# Side-chain substitutions in a nanobody against DNA ligase

Target, DNA ligase (possibly a single domain): MNRDLAYALIERRRRQILVHSILYYKLDRPLIADHVYDKWAQELIRLQTDYPDIAAHVGYHDEAFQSFTSSTGFDLPLDDPAANRVARDLLTYSERTTK

Starting nanobody, numbered sequentially along the chain: QVQLQESGGGLVQAGGSLRLSCAASGSISDDDYVTWYRQAPGKQREWVATMLDGGFTVYASSVEGRFTLSRDNAKNTVYLQMNSLKPEDTAVYYCNLRRGTADYWGQGTQVTVSS

Here is the predicted structure of the unmutated complex.
Amino acid sequence: MNRDLAYALIERRRRQILVHSILYYKLDRPLIADHVYDKWAQELIRLQTDYPDIAAHVGYHDEAFQSFTSSTGFDLPLDDPAANRVARDLLTYSERTTK
Amino acid sequence: QVQLQESGGGLVQAGGSLRLSCAASGSISDDDYVTWYRQAPGKQREWVATMLDGGFTVYASSVEGRFTLSRDNAKNTVYLQMNSLKPEDTAVYYCNLRRGTADYWGQGTQVTVSS
């Protein structure tokens, strides 16, 4: 995989995993199926294993995601204000599209 | 098995535009990575752009702002809109679809940008 693509994909998967971990563990309002979350998590773990130098310097919760090895987001920084705002915005959008 | 066919290549003057198409023989899943590569004579194959997650796009720095990926799910086709073309963009452009560990390649389409 190209290294610039790997960087972009690691960052994207970290943001996705954190937001959906907040929805699941903090808000009890999951918006994606468990198997979708698990697939994103396994891809992220694989990318971080294959590109450890990139993973150490993404600039988005580098330390917290360094220990993300079991595809469970319970120990992630679920109080991150920006990620919580995104989670709440997704809930609002979901409610508008399900009516 | 997925078959890919690129089209839309040709000869164009610098500053011009072309739109490449990558047509797949079956549905393109949101889990598929659709990537454009290019290869100029005597050079290594270069990554150009990738579409993932059903529409998220990433571009090489040499083309960002000039090239745009899009898709038409009804036609199983991914497009590369190439604007402000430069002689350096001259290459054979290849479409790749990655599904899990499998890679599928098209035959390529020639793009030639004259000064």

All structures and binding outcomes here are computed, and none comes from experiment.

## V58→L

Introducing V58→L into the binder greatly raises its predicted affinity for the target. In CDR2, the original valine rests against L5 and A8 on a target helix. Leucine, longer by one carbon, keeps A8 and trades L5 for L9, which suggests that the extra reach suits this nonpolar patch.

The rest of the interface adjusts as well. Binder residues Y33, Y37 and W47 gain packing against target E43, N2 and A8, respectively. Meanwhile Y33 leaves target L9, and binder D53 loses its salt bridge to R12 and hydrogen bond to Q16. The benefit may come from this whole adjustment. The mutant becomes the best design so far.

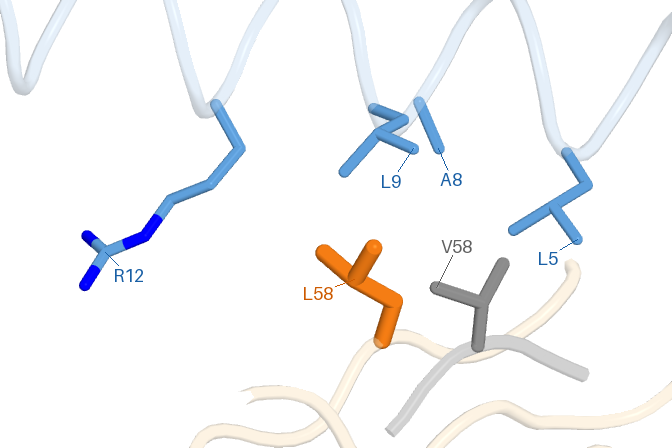
V58→L beside target L5, A8, L9 and R12, with the old side chain in gray, the new one in orange and target residues in blue. Dashes in these pictures mark polar contacts in a single prediction; the text goes by what most predictions agree on, which may be fewer bonds.

## L52→F

On this prediction, L52→F would make binding much weaker. The CDR2 leucine lies against target L9, whereas phenylalanine meets the distant V86 in a different binding pose. Both side chains are hydrophobic, so the likely difficulty is fitting a broad, rigid ring into the original site. L52 is retained.

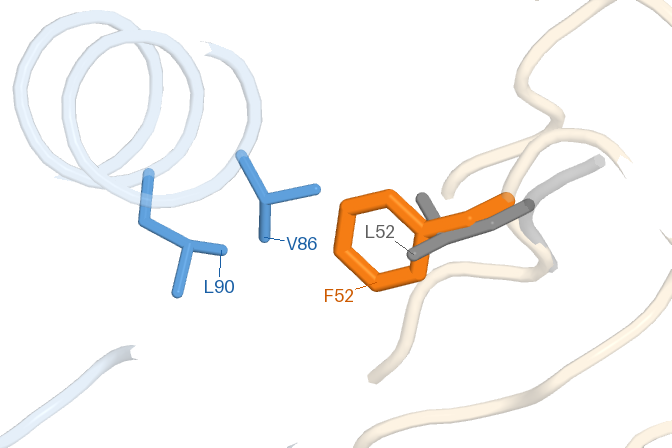
L52→F near target V86 and L90, with the old binder laid onto the new pose.

## L58→N

The modelled interaction of the L58→N mutant is far weaker than that of the best design so far, and no reliable pose emerges. Asparagine is close to leucine in size, but its amide needs hydrogen-bond partners, which the side chains of target A8 and L9 cannot supply. That mismatch probably explains the loss, and leucine stays.

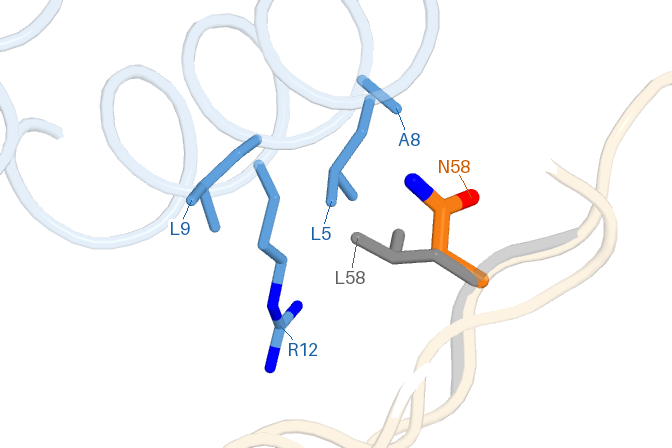
L58→N laid onto the earlier design's pose, with target L5, A8, L9 and R12.

## L52→V

L52→V has essentially no effect on predicted binding. The shorter valine only grazes target L9 and R12, giving up leucine's firmer contact with L9. However, binder Y33 regains its packing on L9, and D53 recovers its salt bridge to R12 and hydrogen bond to Q16. These gains may offset the loss, so the position appears to accept a smaller side chain more readily than a larger one. With no clear advantage, the substitution is not carried forward.

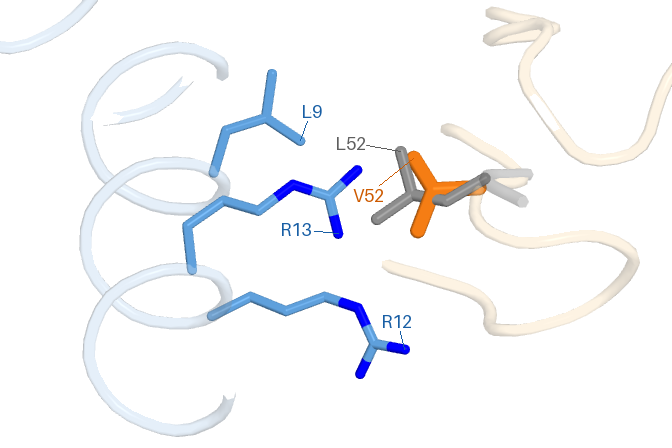
L52→V with target L9, R12 and R13.

## R98→I

The predicted effect of R98→I is strongly unfavorable for binding. This CDR3 arginine makes only a glancing contact with target M1, yet the isoleucine mutant cannot be placed on the target with confidence. So slight a contact does not explain the result. R98 is kept.

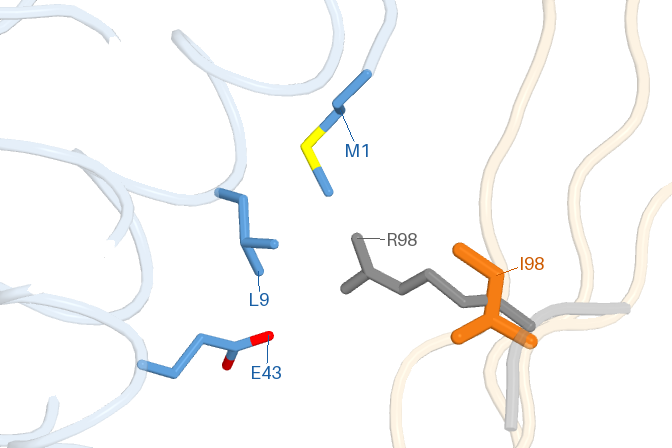
R98→I laid onto the earlier design's pose, with target M1, L9 and E43.

## R98→N

Introducing R98→N into the binder sharply lowers its predicted affinity. Asparagine is polar, unlike isoleucine, but it too leaves the binder without a dependable pose, so polarity alone seems insufficient. Arginine's length or charge may matter in a way that its light touch on target M1 does not reveal. The substitution is discarded.

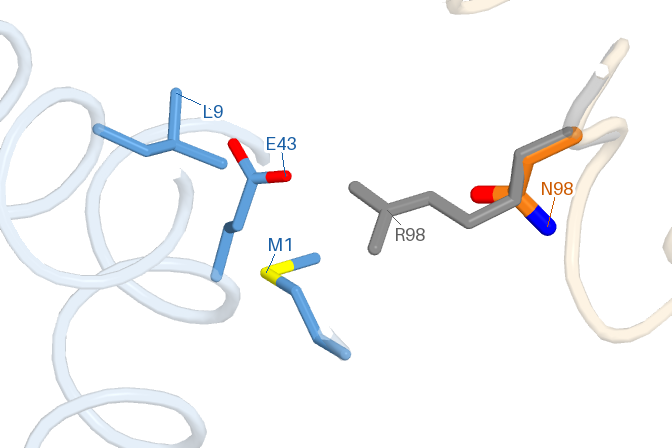
R98→N laid onto the earlier design's pose, with target M1, L9 and E43.

## L58→D

On this prediction, L58→D would make binding far weaker. Leucine's packing against target A8 and L9 gives way to an uncertain pose. Burying a carboxylate against nonpolar side chains strips away its water without offering a replacement partner. Together with the asparagine result, this suggests that the site needs a hydrophobic group, and L58 remains.

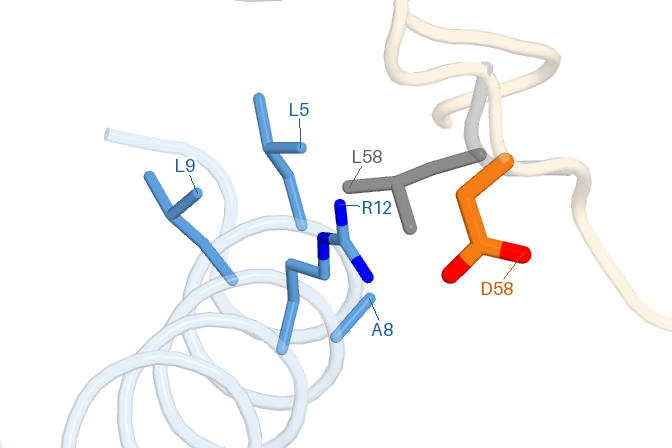
L58→D laid onto the earlier design's pose, with target L5, A8, L9 and R12.

## D53→Q

The D53→Q mutant is predicted to bind much less strongly than the best design so far. The CDR2 aspartate forms a salt bridge with target R13. Glutamine, longer and uncharged, merely brushes target R13, K39, W40 and E43. These loose contacts apparently cannot replace a well-placed charge pair, so D53 is kept.

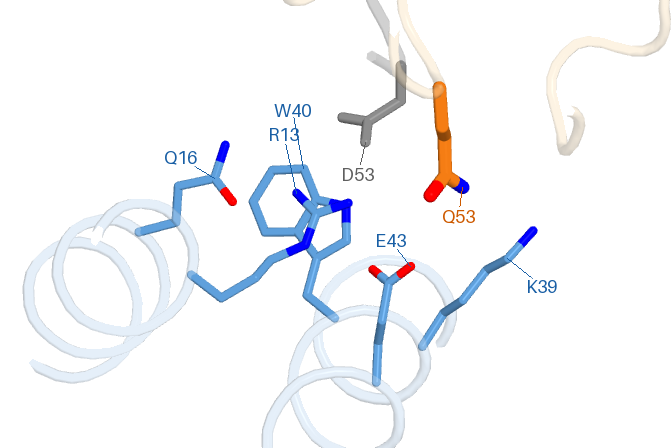
D53→Q among target R13, Q16, K39, W40 and E43.

## Y33→R

Y33→R leaves predicted binding about the same. In CDR1, tyrosine hydrogen-bonds to target R13 and E43 and also packs against E43. Arginine forms a salt bridge with E43 but brings its positive charge close to that of R13, and binder Y37 loses contact with target N2. Attraction and repulsion plausibly cancel, whereas tyrosine's neutral hydroxyl can pair with either charge. Y33 stays.

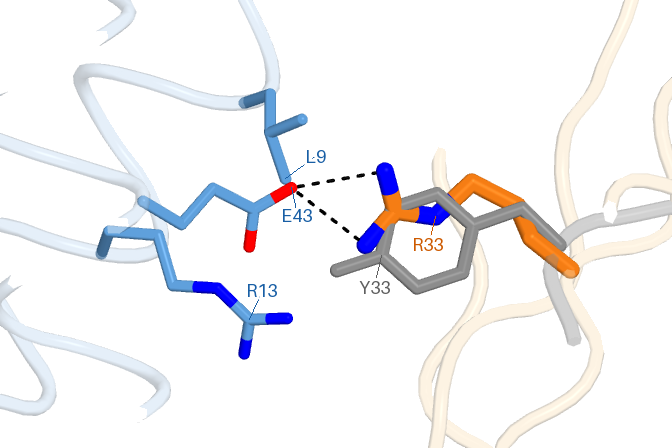
Y33→R with target L9, R13 and E43.

## D31→F

For D31→F, the predicted effect on binding is unfavorable. This CDR1 aspartate lies against target K39 and forms a salt bridge with it, while phenylalanine finds no lasting contact. The neighboring binder residue D32 takes over the salt bridge, and Y33 gains packing on target L9 but loses its hydrogen bond to R13. Since K39 still has a partner, the cost may lie in the rearrangement around the bulky ring. The substitution is dropped.

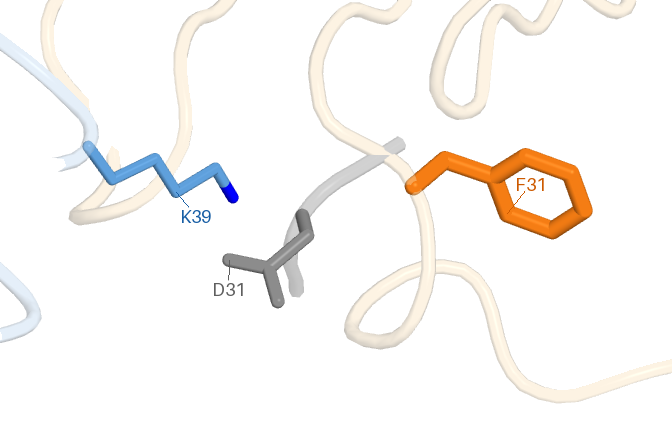
D31→F beside target K39.

## D53→Y

Introducing D53→Y into the binder greatly lowers its expected affinity, and the model settles on no trustworthy pose. Tyrosine removes the charge that pairs with target R13 and adds a large ring. Glutamine also fares badly here, so the missing charge is a likely shared cause, although crowding could contribute. Aspartate is retained.

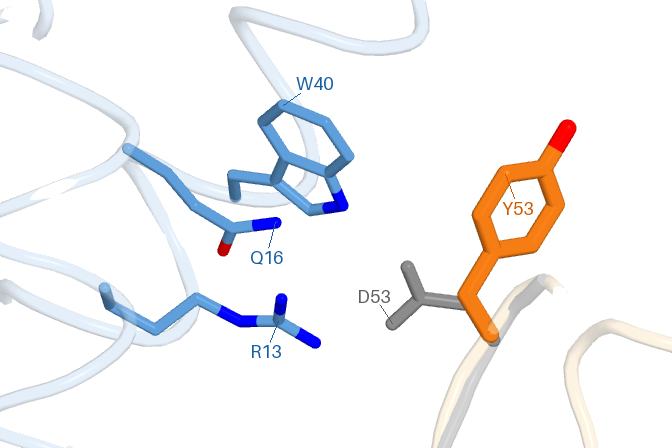
D53→Y laid onto the earlier design's pose, with target R13, Q16 and W40.

## R98→Y

On this prediction, R98→Y would make binding much weaker. The faint contact with target M1 disappears, tyrosine makes no consistent contact of its own, and the pose shifts. A large side chain is therefore not enough. All the replacements tried here remove a positive charge, which might help orient the binder or shape CDR3, but the contacts leave the cause unresolved. R98 stays.

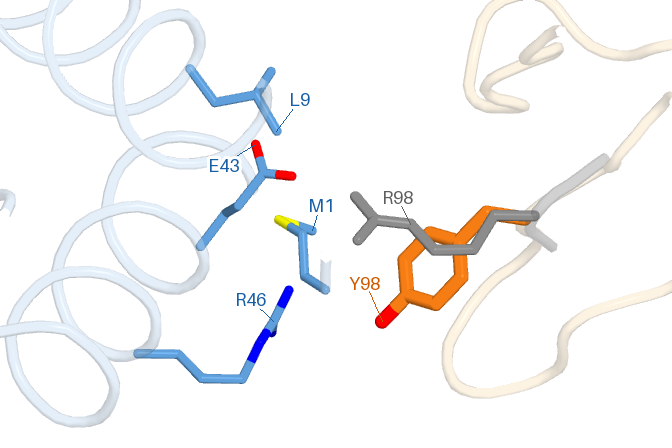
R98→Y with target M1, L9, E43 and R46.

## D53→S

The computed interaction of the D53→S mutant falls far below that of the best design so far. Serine still reaches target R13, but with a hydrogen bond in place of the salt bridge. The pose shifts, and binder Y33 loses its own hydrogen bond to R13. Small, medium and large neutral side chains all do poorly at position 53, which points to the negative charge as the important feature. D53 is kept.

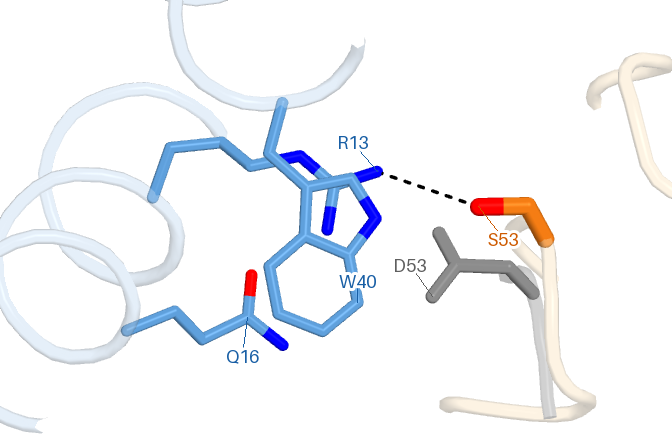
D53→S with target R13, Q16 and W40.

## L58→A

L58→A greatly weakens predicted binding. Where leucine covers target A8 and L9, alanine scarcely reaches A8. The packing that arrived with leucine also disappears: binder Y33 on E43, Y37 on N2 and W47 on A8. Binder D53 gains packing and a salt bridge with target R12 and a hydrogen bond to Q16, but these do not compensate. Position 58 seems to need enough bulk as well as nonpolar character, and leucine remains.

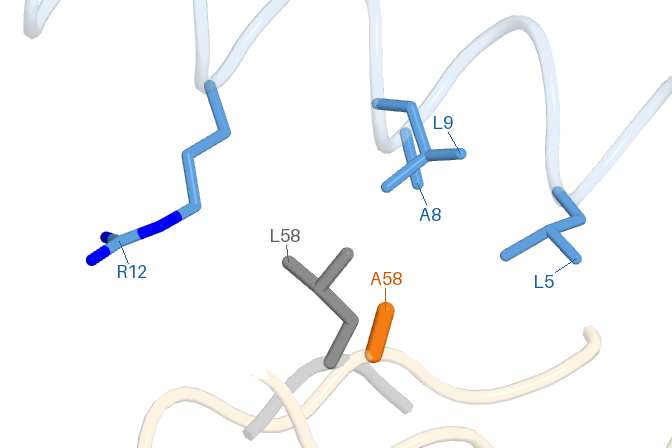
L58→A with target L5, A8, L9 and R12.

## F56→Q

The predicted effect of F56→Q is strongly favorable for binding. The CDR2 phenylalanine rests against target R12, whereas glutamine forms a hydrogen bond with target Q16. This stretch of the helix, carrying R12, R13 and Q16, is much more polar than the patch around L5 and L9. A flexible amide that can both donate and accept hydrogen bonds probably suits it better than an aromatic ring does. The mutant, which also carries L58, becomes the best design so far.

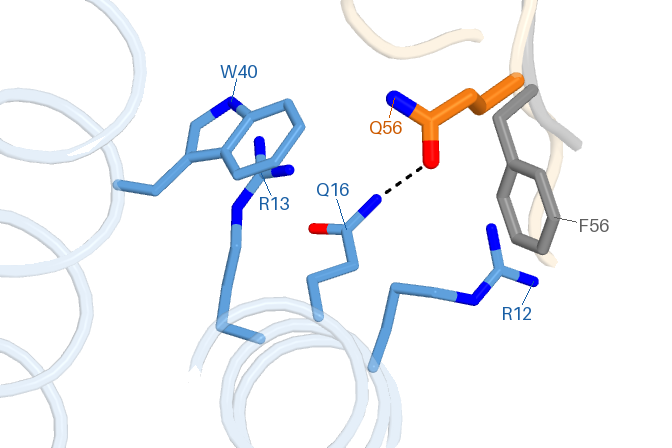
F56→Q with target R12, R13, Q16 and W40.

## D31→G

Introducing D31→G into the binder, now with Q56 and L58 in place, leaves its predicted affinity about the same. Glycine gives up the salt bridge to target K39 and retains only a marginal contact with it. This charge pair thus appears dispensable, unlike the one between binder D53 and target R13. The result also fits the idea that phenylalanine's bulk is the problem at position 31, although that mutant was made in an earlier design. D31 is retained.

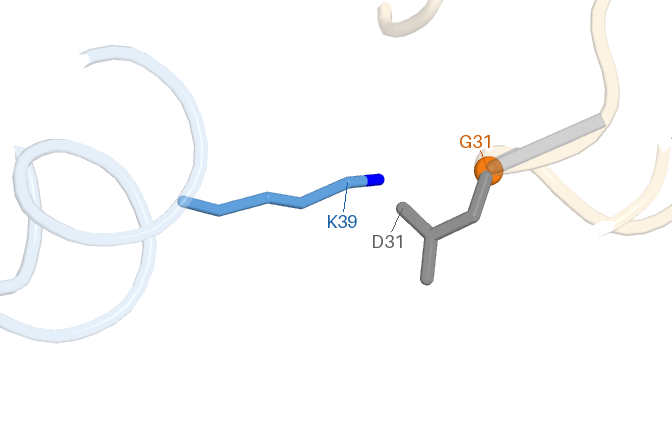
D31→G beside target K39.

## The resulting design

The best design overall carries F56→Q/V58→L. It is predicted to bind far better than the starting nanobody, and its interface is modelled with confidence.

Final sequence: QVQLQESGGGLVQAGGSLRLSCAASGSISDDDYVTWYRQAPGKQREWVATMLDGGQTLYASSVEGRFTLSRDNAKNTVYLQMNSLKPEDTAVYYCNLRRGTADYWGQGTQVTVSS

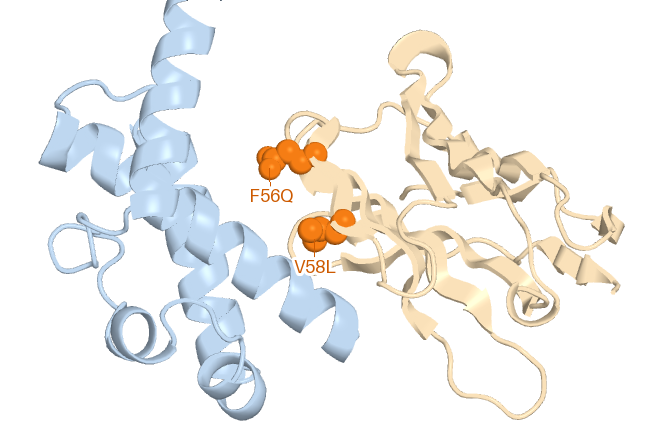
The whole final complex, with the target in pale blue, the binder in pale orange and the side chains that differ from the start as orange spheres.

## What this target wants from a binder

The predictions favor close hydrophobic packing on the target's first helix. Binder L58 lies against A8, L9 and R12, with L52 on L9, T50 on L5, and framework W47 on D4, L5 and A8. Framework Y37 meets N2 just before the helix. Position 58 does best with leucine, and shorter, polar or charged side chains are best avoided there. Position 52 accepts leucine or valine, but phenylalanine is disfavored.

Farther along the helix, the predictions favor polar partners. Binder D53 forms a salt bridge with target R13 and a hydrogen bond with W40, and every neutral replacement tried is costly. Glutamine at position 56, bonded to target Q16, is preferred over phenylalanine, while the backbone of binder T57 hydrogen-bonds to R12.

CDR1 is more forgiving. Binder Y33 links target R13 and E43, and arginine does about as well there. Position 31, facing target K39, tolerates aspartate or glycine, but a bulky ring is best avoided. Finally, the predictions favor keeping R98 in CDR3, even though its direct contacts give little sign of its importance.